# Design review: a three-helix minibinder against yeast RPN8

The target is RPN8, a regulatory subunit of the 26S proteasome from Saccharomyces cerevisiae; the chain used may be only one domain of it. The binder is a 67-residue minibinder. No bench measurements were used: structures and binding outcomes alike are computed predictions.

Target sequence: GHMSLQHEKVTIAPLVLLSALDHYERTQTKENKRCVGVILGDANSSTIRVTNSFALPFEEDEKNSDVWFLDHNYIENMNEMCKKINAKEKLIGWYHSGPKLRASDLKINELFKKYTQNNPLLLIVDVKQQGVGLPTDAYVAIEQVKDDGTSTEKTFLHLPCTIEAEEAEEIGVEHLLRGSGGSGGSG

Starting binder sequence: QRRRRRDSEEMRRRARRYMEILARIMGVDDIDEEVYERVEEEFERFPDEEEALRFMIRVIREVRRER

Co-folded model of the target and the binder:
């Protein structure tokens, strides 16, 4: 039966990844600085749909991974604005530019639980890769019983993810493709 | 007059870059130069950047379908 919500995979709208890259490039000042943002979408089924995002101001200490700052007022204000624009898009998690999981991520992920209805999704977008695509990894936190059987610890579980374009009822753009060979008229 | 022309060229460069990135994200690497040029021209006509970017996604999707 349906005992608990189990997420099996993630689909990501292309604009989310473009926005993450754009955020990274606009805030890039040091080689090892990452950028952080919020992801919005629908996490109420086995497939998590990531459909939108907004960038976050984020500060962290390069030398001490336990020291980082997240602006809660900014998150709350932006989330309220997004709800007014599209009430169907919920805050479902966060992203950062990685390229890998960091020691601070579990604690930051716990903080995001106050904003999400489901277990938060973390997207890691490798924005430094040049070539085809942007390598993207998706994670959710799970609790595992330690080998001694007396305590639990949290770890990230990797979920498969794919890039999916939205299929909404859009005006066609085929005229741009057909007209690419045409001249302005006779002559 | 020079500033207007310079701003238009900057907008086209941004549009071109966005289109290239979106094509990479969506796995399309064979878009004709003429399509890029027409998208660049249309980019300036959108009232906001998000609508322009969603337009680019539609173009890229249609390119995939015609292949």
């Amino acid at each position: 039966g349906h005992m608990s919500l189990q997420h099996e995979k993630v689909t990501i709208a292309p604009l989310v990844l473009l926005s993450a890259l754009d955020h990274y490039e606009r805030t890039q000042t040091k080689e090892n600085k990452r950028c952080v943002g919020v992801i919005l979408g629908d996490a109420n089924s086995s497939t998590i749909r990531v459909t939108n995002s907004f960038a976050l101001p984020f500060e962290e200490d390069e030398k001490n991974s336990d020291v980082w700052f997240l602006d809660h007022n900014y998150i709350e204000n932006m989330n309220e604005m997004c709800k007014k624009i599209n009430a169907k898009e919920k805050l479902i998690g966060w992203y950062h530019s990685g390229p890998k999981l960091r020691a601070s991520d579990l604690k930051i992920n716990e903080l995001f639980k106050k904003y999400t209805q489901n277990n938060p999704l973390l997207l890691i977008v490798d924005v430094k890769q040049q070539g085809v695509g942007l390598p993207t990894d998706a994670y959710v936190a799970i609790e595992q019983v330690k080998d001694d059987g007396t305590s639990t610890e949290k770890t990230f579980l990797h979920l498969p993810c794919t890039i999916e374009a939205e299929e909404a009822e859009e005006i066609g753009v085929e005229h741009l493709l057909r007209g690419s060979g045409g001249s302005g008229g006779s002559g | 007059q020079r500033r207007r022309r310079r701003d238009s060229e900057e907008m086209r460069r941004r549009a071109r870059r966005y289109m290239e990135i979106l094509a990479r994200i969506m796995g399309v690497d064979d878009i004709d130069e003429e399509v890029y040029e027409r998208v660049e021209e249309e980019f300036e006509r959108f009232p906001d950047e998000e609508e322009a970017l969603r337009f680019m996604i539609r173009v890229i999707r249609e390119v995939r379908r015609e292949r």

The starting design lays helices 1 and 3 across the target, with helix 2 touching the edge. From helix 1, Y18, I21, L22 and I25 cover a greasy patch around the target's P14, L18 and L21, while R17 forms a salt bridge with target E25. From helix 3, L53 and I57 reach target L15, and F55, R58, V59 and E62 line up along target V173. Each design below is compared with the parent sequence, meaning the best design so far.

1. The first design carries Y18I/R38K. In the parent sequence, Y18 on helix 1 packs against target L18, and R38 on helix 2 lightly touches target L176 and S180. When introduced into this binder, Y18I/R38K is predicted to impair binding to the target severely, so the parent sequence stands. The model finds no reliable placement for the variant, leaving no new contacts to read. Isoleucine lacks tyrosine's ring and hydroxyl, which may matter, but the two mutations are not separated.

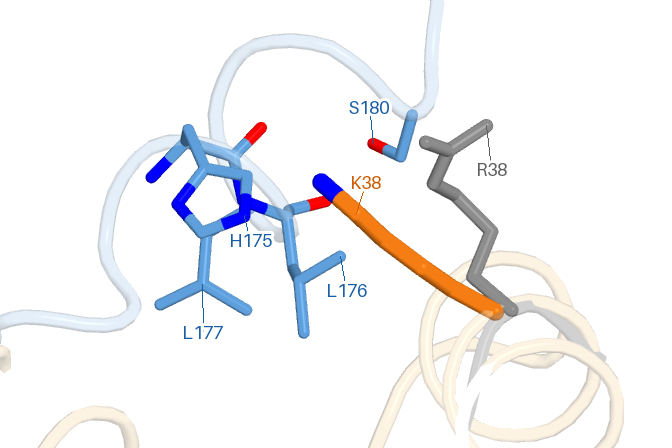
R38K on helix 2 beside target H175, L176, L177 and S180, with the old side chain in gray, the new one in orange and the target's residues in blue. The close-ups each come from a single predicted structure, whose polar contacts are dashed; the text counts only contacts that most of the models share.

2. The next design carries L22F/R24Y, both on helix 1. L22 packs on target P14 and L18; R24 makes a backbone-to-backbone hydrogen bond with target G133. Seemingly, the variant's predicted affinity is lower than that of the parent sequence, which is kept. F22 holds both of its old contacts, and Y24 now packs on target V132, but the bond to G133 is gone. Nearby, I21 loses target L18 and I25 loses target P14. Two bulky aromatic rings may crowd this helix, though which one costs more is unclear.

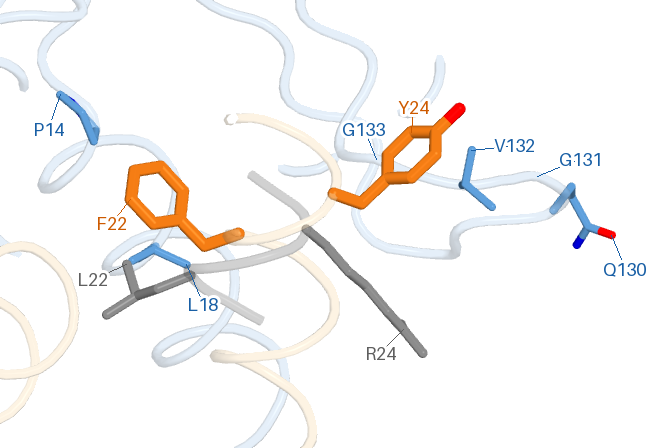
R24Y and L22F near target P14, L18, Q130, G131, V132 and G133.

3. This design carries R17K/I25V, also on helix 1. R17 forms the salt bridge with target E25, and I25 packs on target P14, L17, L18 and L134. Carrying R17K/I25V, the binder is predicted to interact with the target more strongly than the parent sequence does, and both mutations are carried forward. K17 keeps the salt bridge, as its positive charge would suggest. V25 packs on target L17, P135 and I163 as the binder shifts, and Y18 gains a hydrogen bond to target D22. The smaller valine may permit the shift, but the gain belongs to the pair.

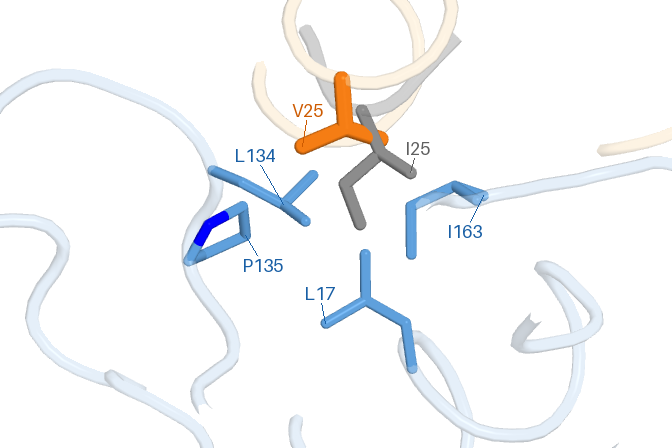
I25V beside target L17, L134, P135 and I163.

4. Here the mutations are Y18L/R38E/L53N. Y18 now hydrogen-bonds to target D22 and packs on D22 and E25; R38 lightly touches target S180; L53 on helix 3 packs on target L18 and S19. Should the binder carry all three, its affinity for the target is expected to fall sharply, and the parent sequence stays. No dependable pose emerges. Leucine cannot make tyrosine's hydrogen bond, and asparagine is polar where leucine met a greasy surface; either could contribute.

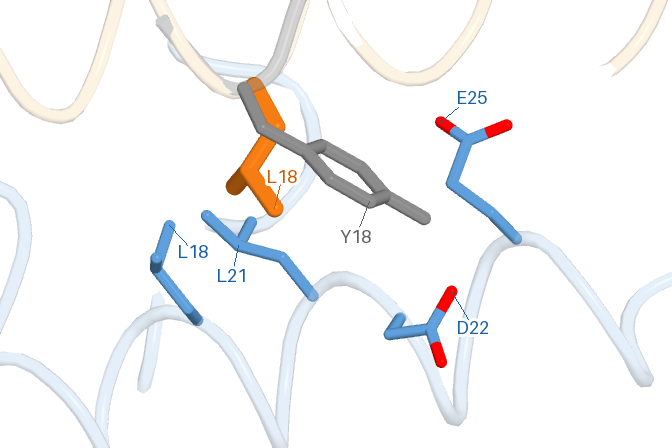
Y18L beside target L18, L21, D22 and E25.

5. The mutations L53D/R54Q sit side by side on helix 3. L53 packs on target L18 and S19, and R54 packs on target L15. Predicted binding verdict for L53D/R54Q in the binder: much worsened, with the parent sequence unchanged. Again the model cannot place the variant with confidence. A likely reason is the negative charge of D53 facing greasy L18, although R54Q is not tested apart from it.

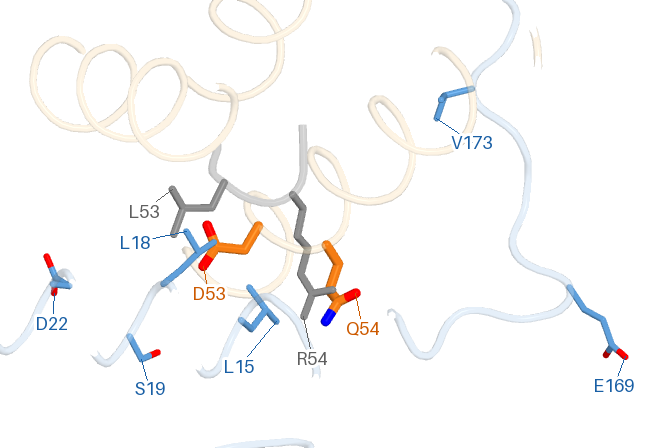
L53D and R54Q near target L15, L18, S19, D22, E169 and V173.

6. This design carries R24A/E66R. R24 on helix 1 hydrogen-bonds to target Q129, while E66, near the end of helix 3, has no steady contact with the target. When introduced into this binder, R24A/E66R is predicted to impair binding badly, and neither mutation is kept. The pose is too uncertain to interpret. Alanine has no polar group with which to replace the bond to Q129, which may be part of the cost.

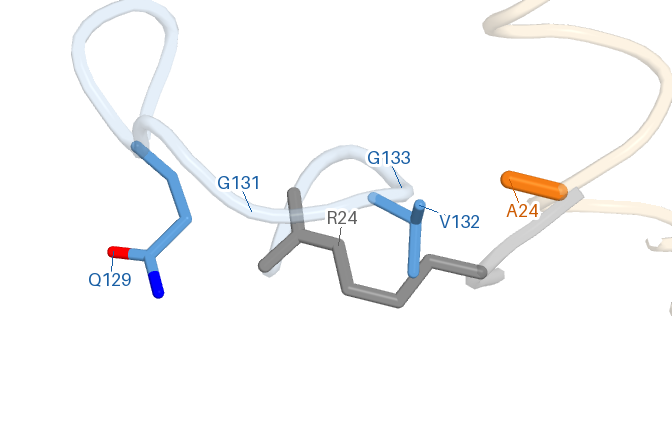
R24A near target Q129, G131, V132 and G133.

7. Three helix 3 mutations come together: E49D/F55Y/R58G. E49 forms a salt bridge with target R26 but also lies close to the like-charged target D22. F55 lightly touches target V173, and R58 packs on it. Seemingly, the variant's predicted affinity is far lower than that of the parent sequence, which remains in place. No trustworthy pose is found. G58 has no side chain to cover V173, one plausible loss among three changes.

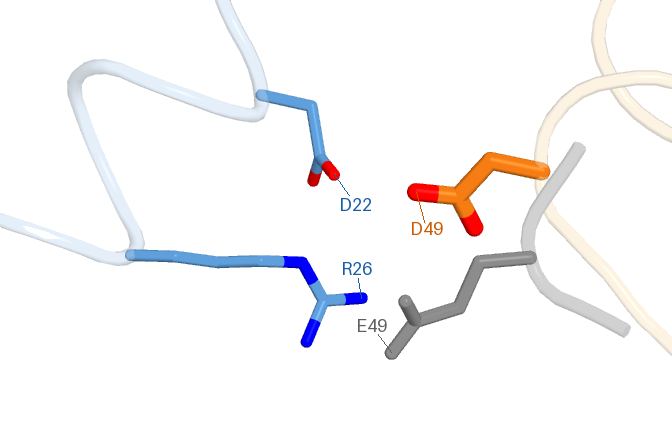
E49D beside target D22 and R26.

8. This design carries I21H/R38H. I21 packs on target L21 and Q129, and R38 lightly touches target S180. Carrying I21H/R38H, the binder is predicted to interact with the target much more weakly than the parent sequence, which stays. Yet both histidines find partners: H21 packs on target L18 and L21 and hydrogen-bonds to E25, and H38 bonds to the backbone of target L176. The binder shifts, however, and target D22 loses its salt bridge with R14 and its hydrogen bond with Y18. Those losses may weigh more, but the contacts do not fully explain so large a drop.

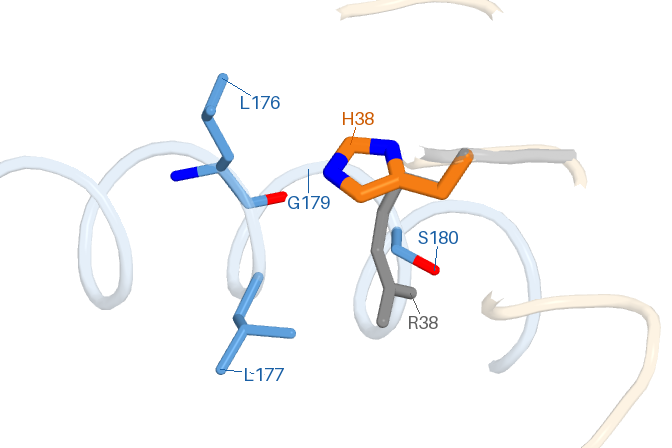
R38H beside target L176, L177, G179 and S180.

9. The mutations are K17R/R54W/M56Q. K17 holds the salt bridge with target E25, R54 packs on target L15, and M56 has no steady contact with the target. Should the binder carry them, its affinity is predicted to fall steeply, so the parent sequence is retained. The model gives no confident arrangement. R17 served in the starting design, so the bulky, uncharged W54 is a likelier suspect, though not a proven one.

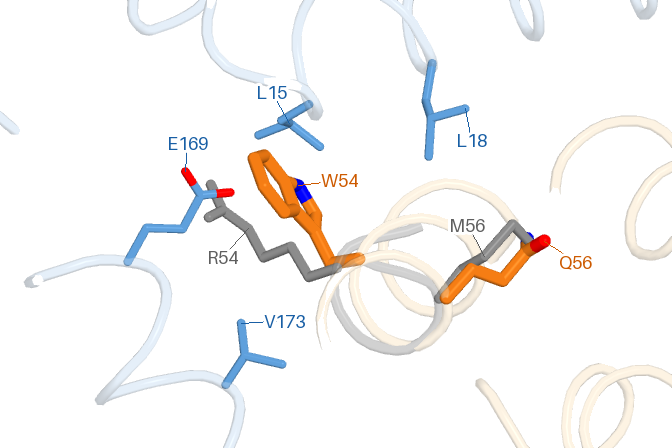
R54W and M56Q near target L15, L18, E169 and V173.

10. This design pairs E49P with E66R, at opposite ends of helix 3. E49 has its salt bridge with target R26 and its unfavorable closeness to D22; E66 touches nothing steadily. Predicted binding verdict for E49P/E66R in the binder: improved, and both mutations join the parent sequence. P49 still packs on target R26, while R66 packs on target L177 and hydrogen-bonds to its backbone. R38 also gains a bond to the backbone of target L176, whereas R14 loses its salt bridge with D22. Removing the negative charge near D22 may help, but the pair shares the credit.

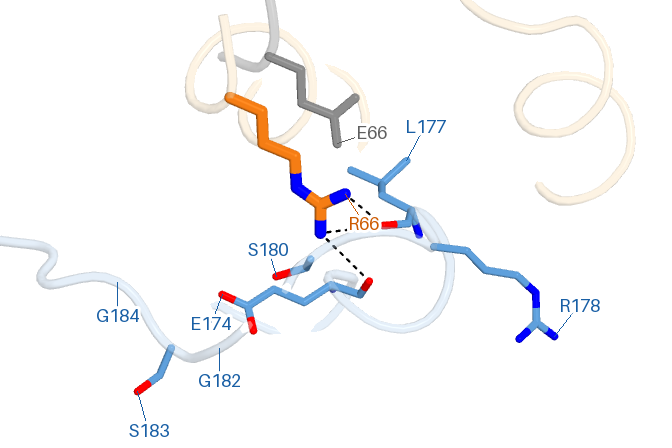
E66R near target E174, L177, R178, S180, G182, S183 and G184.

11. The mutations are R24E/P49S/R61L. R24 hydrogen-bonds to target Q129, P49 packs on target R26, and R61 on helix 3 packs on target E166 and bonds to its backbone. When introduced into this binder, R24E/P49S/R61L is predicted to have about no effect on binding, and the parent sequence is kept. E24 packs on target V132 and bonds to the backbone of G133; S49 only grazes D22 and R26; L61 swaps E166 for A165. New contacts may simply offset lost ones.

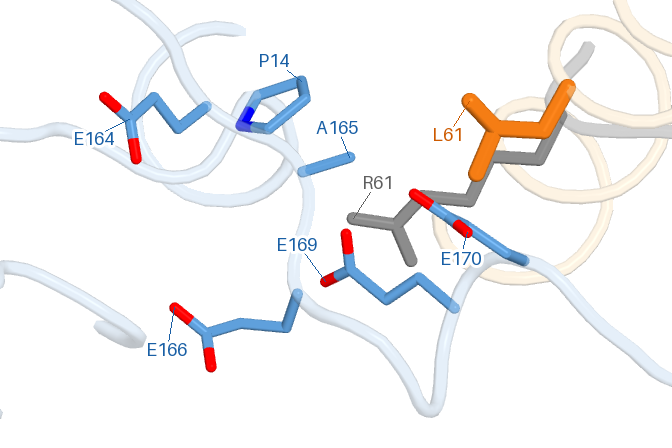
R61L near target P14, E164, A165, E166, E169 and E170.

12. This design carries Y18K/R58H/V59W. Y18 packs on target L21, D22 and E25 and hydrogen-bonds to D22; R58 and V59 both pack on target V173. Seemingly, the variant's predicted affinity is far below that of the parent sequence, which stands. K18 forms salt bridges with target D22 and E25, but K17 loses its own with E25. H58 reaches V173 and L177, while W59 has no steady contact. Tryptophan may be too large for valine's place, though the other mutations could also contribute.

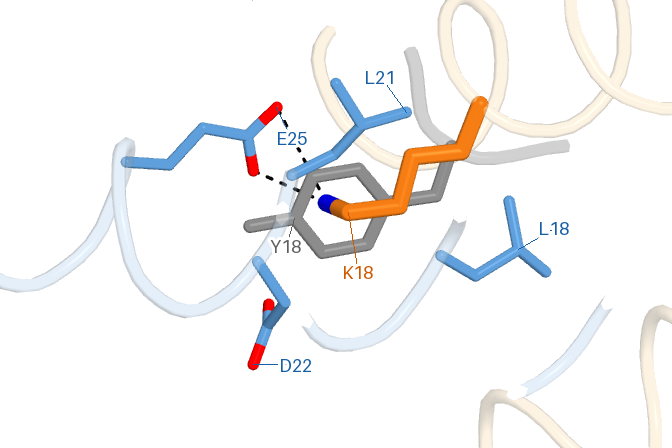
Y18K beside target L18, L21, D22 and E25.

13. The mutations are I21T/D29R/R61L. I21 packs on target L21 and Q129, D29 sits in a loop away from the target, and R61 packs on target E166 and bonds to its backbone. Carrying I21T/D29R/R61L, the binder is predicted to interact more strongly than the parent sequence, and all three are carried forward. T21 keeps both contacts and adds a hydrogen bond to Q129, which suits its hydroxyl. L61 packs on target A165, E169 and E170, R65 gains a salt bridge with E174, and R29 still touches nothing. The gain cannot be divided among them.

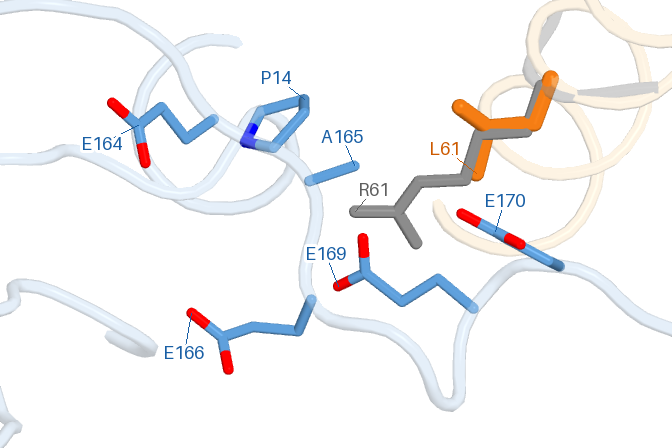
R61L, now alongside I21T and D29R, near target P14, E164, A165, E166, E169 and E170.

14. This design carries R6F/V39A. Neither R6, early in helix 1, nor V39 on helix 2 has a steady contact with the target. Should the binder carry R6F/V39A, its affinity is expected to hold about steady, and the parent sequence is kept. F6 packs on target E25 and R26, A39 grazes L176, and R14 regains a salt bridge with D22. Against that, R65 loses its salt bridge with E174, so gains and losses may cancel.

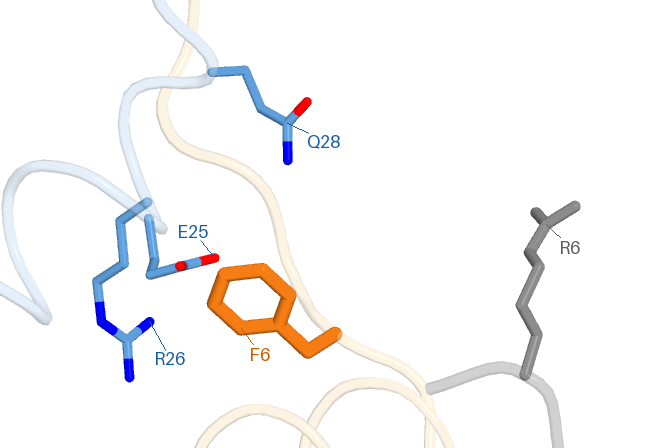
R6F near target E25, R26 and Q28.

15. The mutations are R14P/M56W. R14 lies near the like-charged target R26, and M56 lightly touches target L18. Predicted binding verdict for R14P/M56W in the binder: much worsened, leaving the parent sequence as it was. Neither new residue has a steady contact, and Y18 gives up target L21 and E25 for L18. Proline is poorly suited to the middle of a helix, which probably hurts helix 1, but W56 may share the blame.

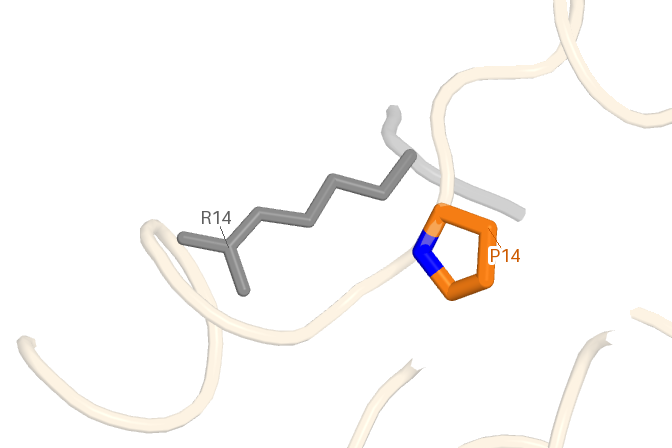
R14P on helix 1, with no target residue close enough to be drawn.

16. This design carries R3K/P49I. R3 has no steady contact with the target, and P49 packs on target R26. When introduced into this binder, R3K/P49I is predicted to leave binding about unchanged, and the parent sequence stays. K3 still touches nothing, while I49 packs on target D22 instead of R26. R58 loses V173 and E62 loses E174; why this costs so little is not clear from the contacts.

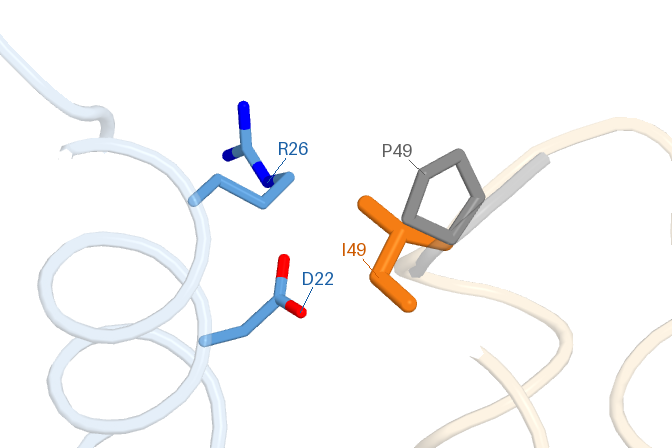
P49I beside target D22 and R26.

The best design overall is the one from paragraph 13, carrying R17K, I21T, I25V, D29R, E49P, R61L and E66R relative to the start. Its predicted gain over the starting design is large.

Final binder sequence: QRRRRRDSEEMRRRARKYMETLARVMGVRDIDEEVYERVEEEFERFPDPEEALRFMIRVILEVRRRR

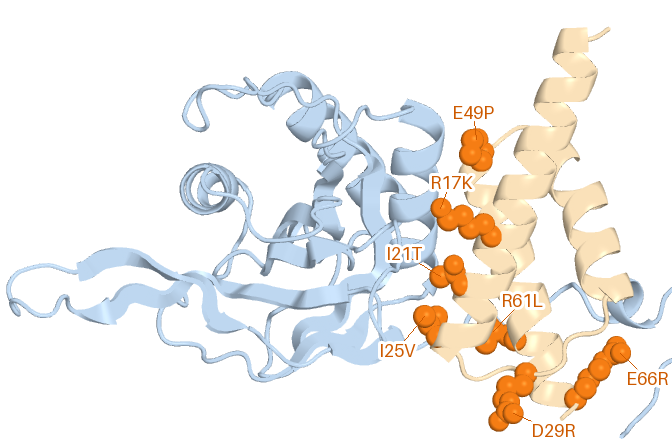
The whole final complex, with the target in pale blue, the binder in pale orange and the side chains that differ from the start as orange spheres.

What this target wants, as far as the predictions favor anything, is a helix 1 that mixes greasy and polar contacts. Y18 is best left alone: isoleucine, leucine and lysine all appear in much weaker designs, though never by themselves. A positive charge at 17 suits target E25. Valine at 25 and threonine at 21 occur in improved designs, and position 24 favors a polar group that can reach Q129 or G133, since arginine and glutamate both serve there while alanine and tyrosine accompany losses.

On helix 3, the predictions favor a greasy L53 against target L15 and L18, and caution against polar or acidic replacements. R54 and R58 are safest kept, as every design that changes them does much worse, always with other mutations present. Leucine at 61 is acceptable, and arginine at 66 can reach the end of the target's helix around L177, though it also appears in one failed pairing. Position 49 is forgiving: proline, serine and isoleucine are all tolerated, while aspartate appears only in a poor combination. Finally, avoid proline within helix 1, and be wary of tryptophan on helix 3, where all three designs that introduce it fall sharply.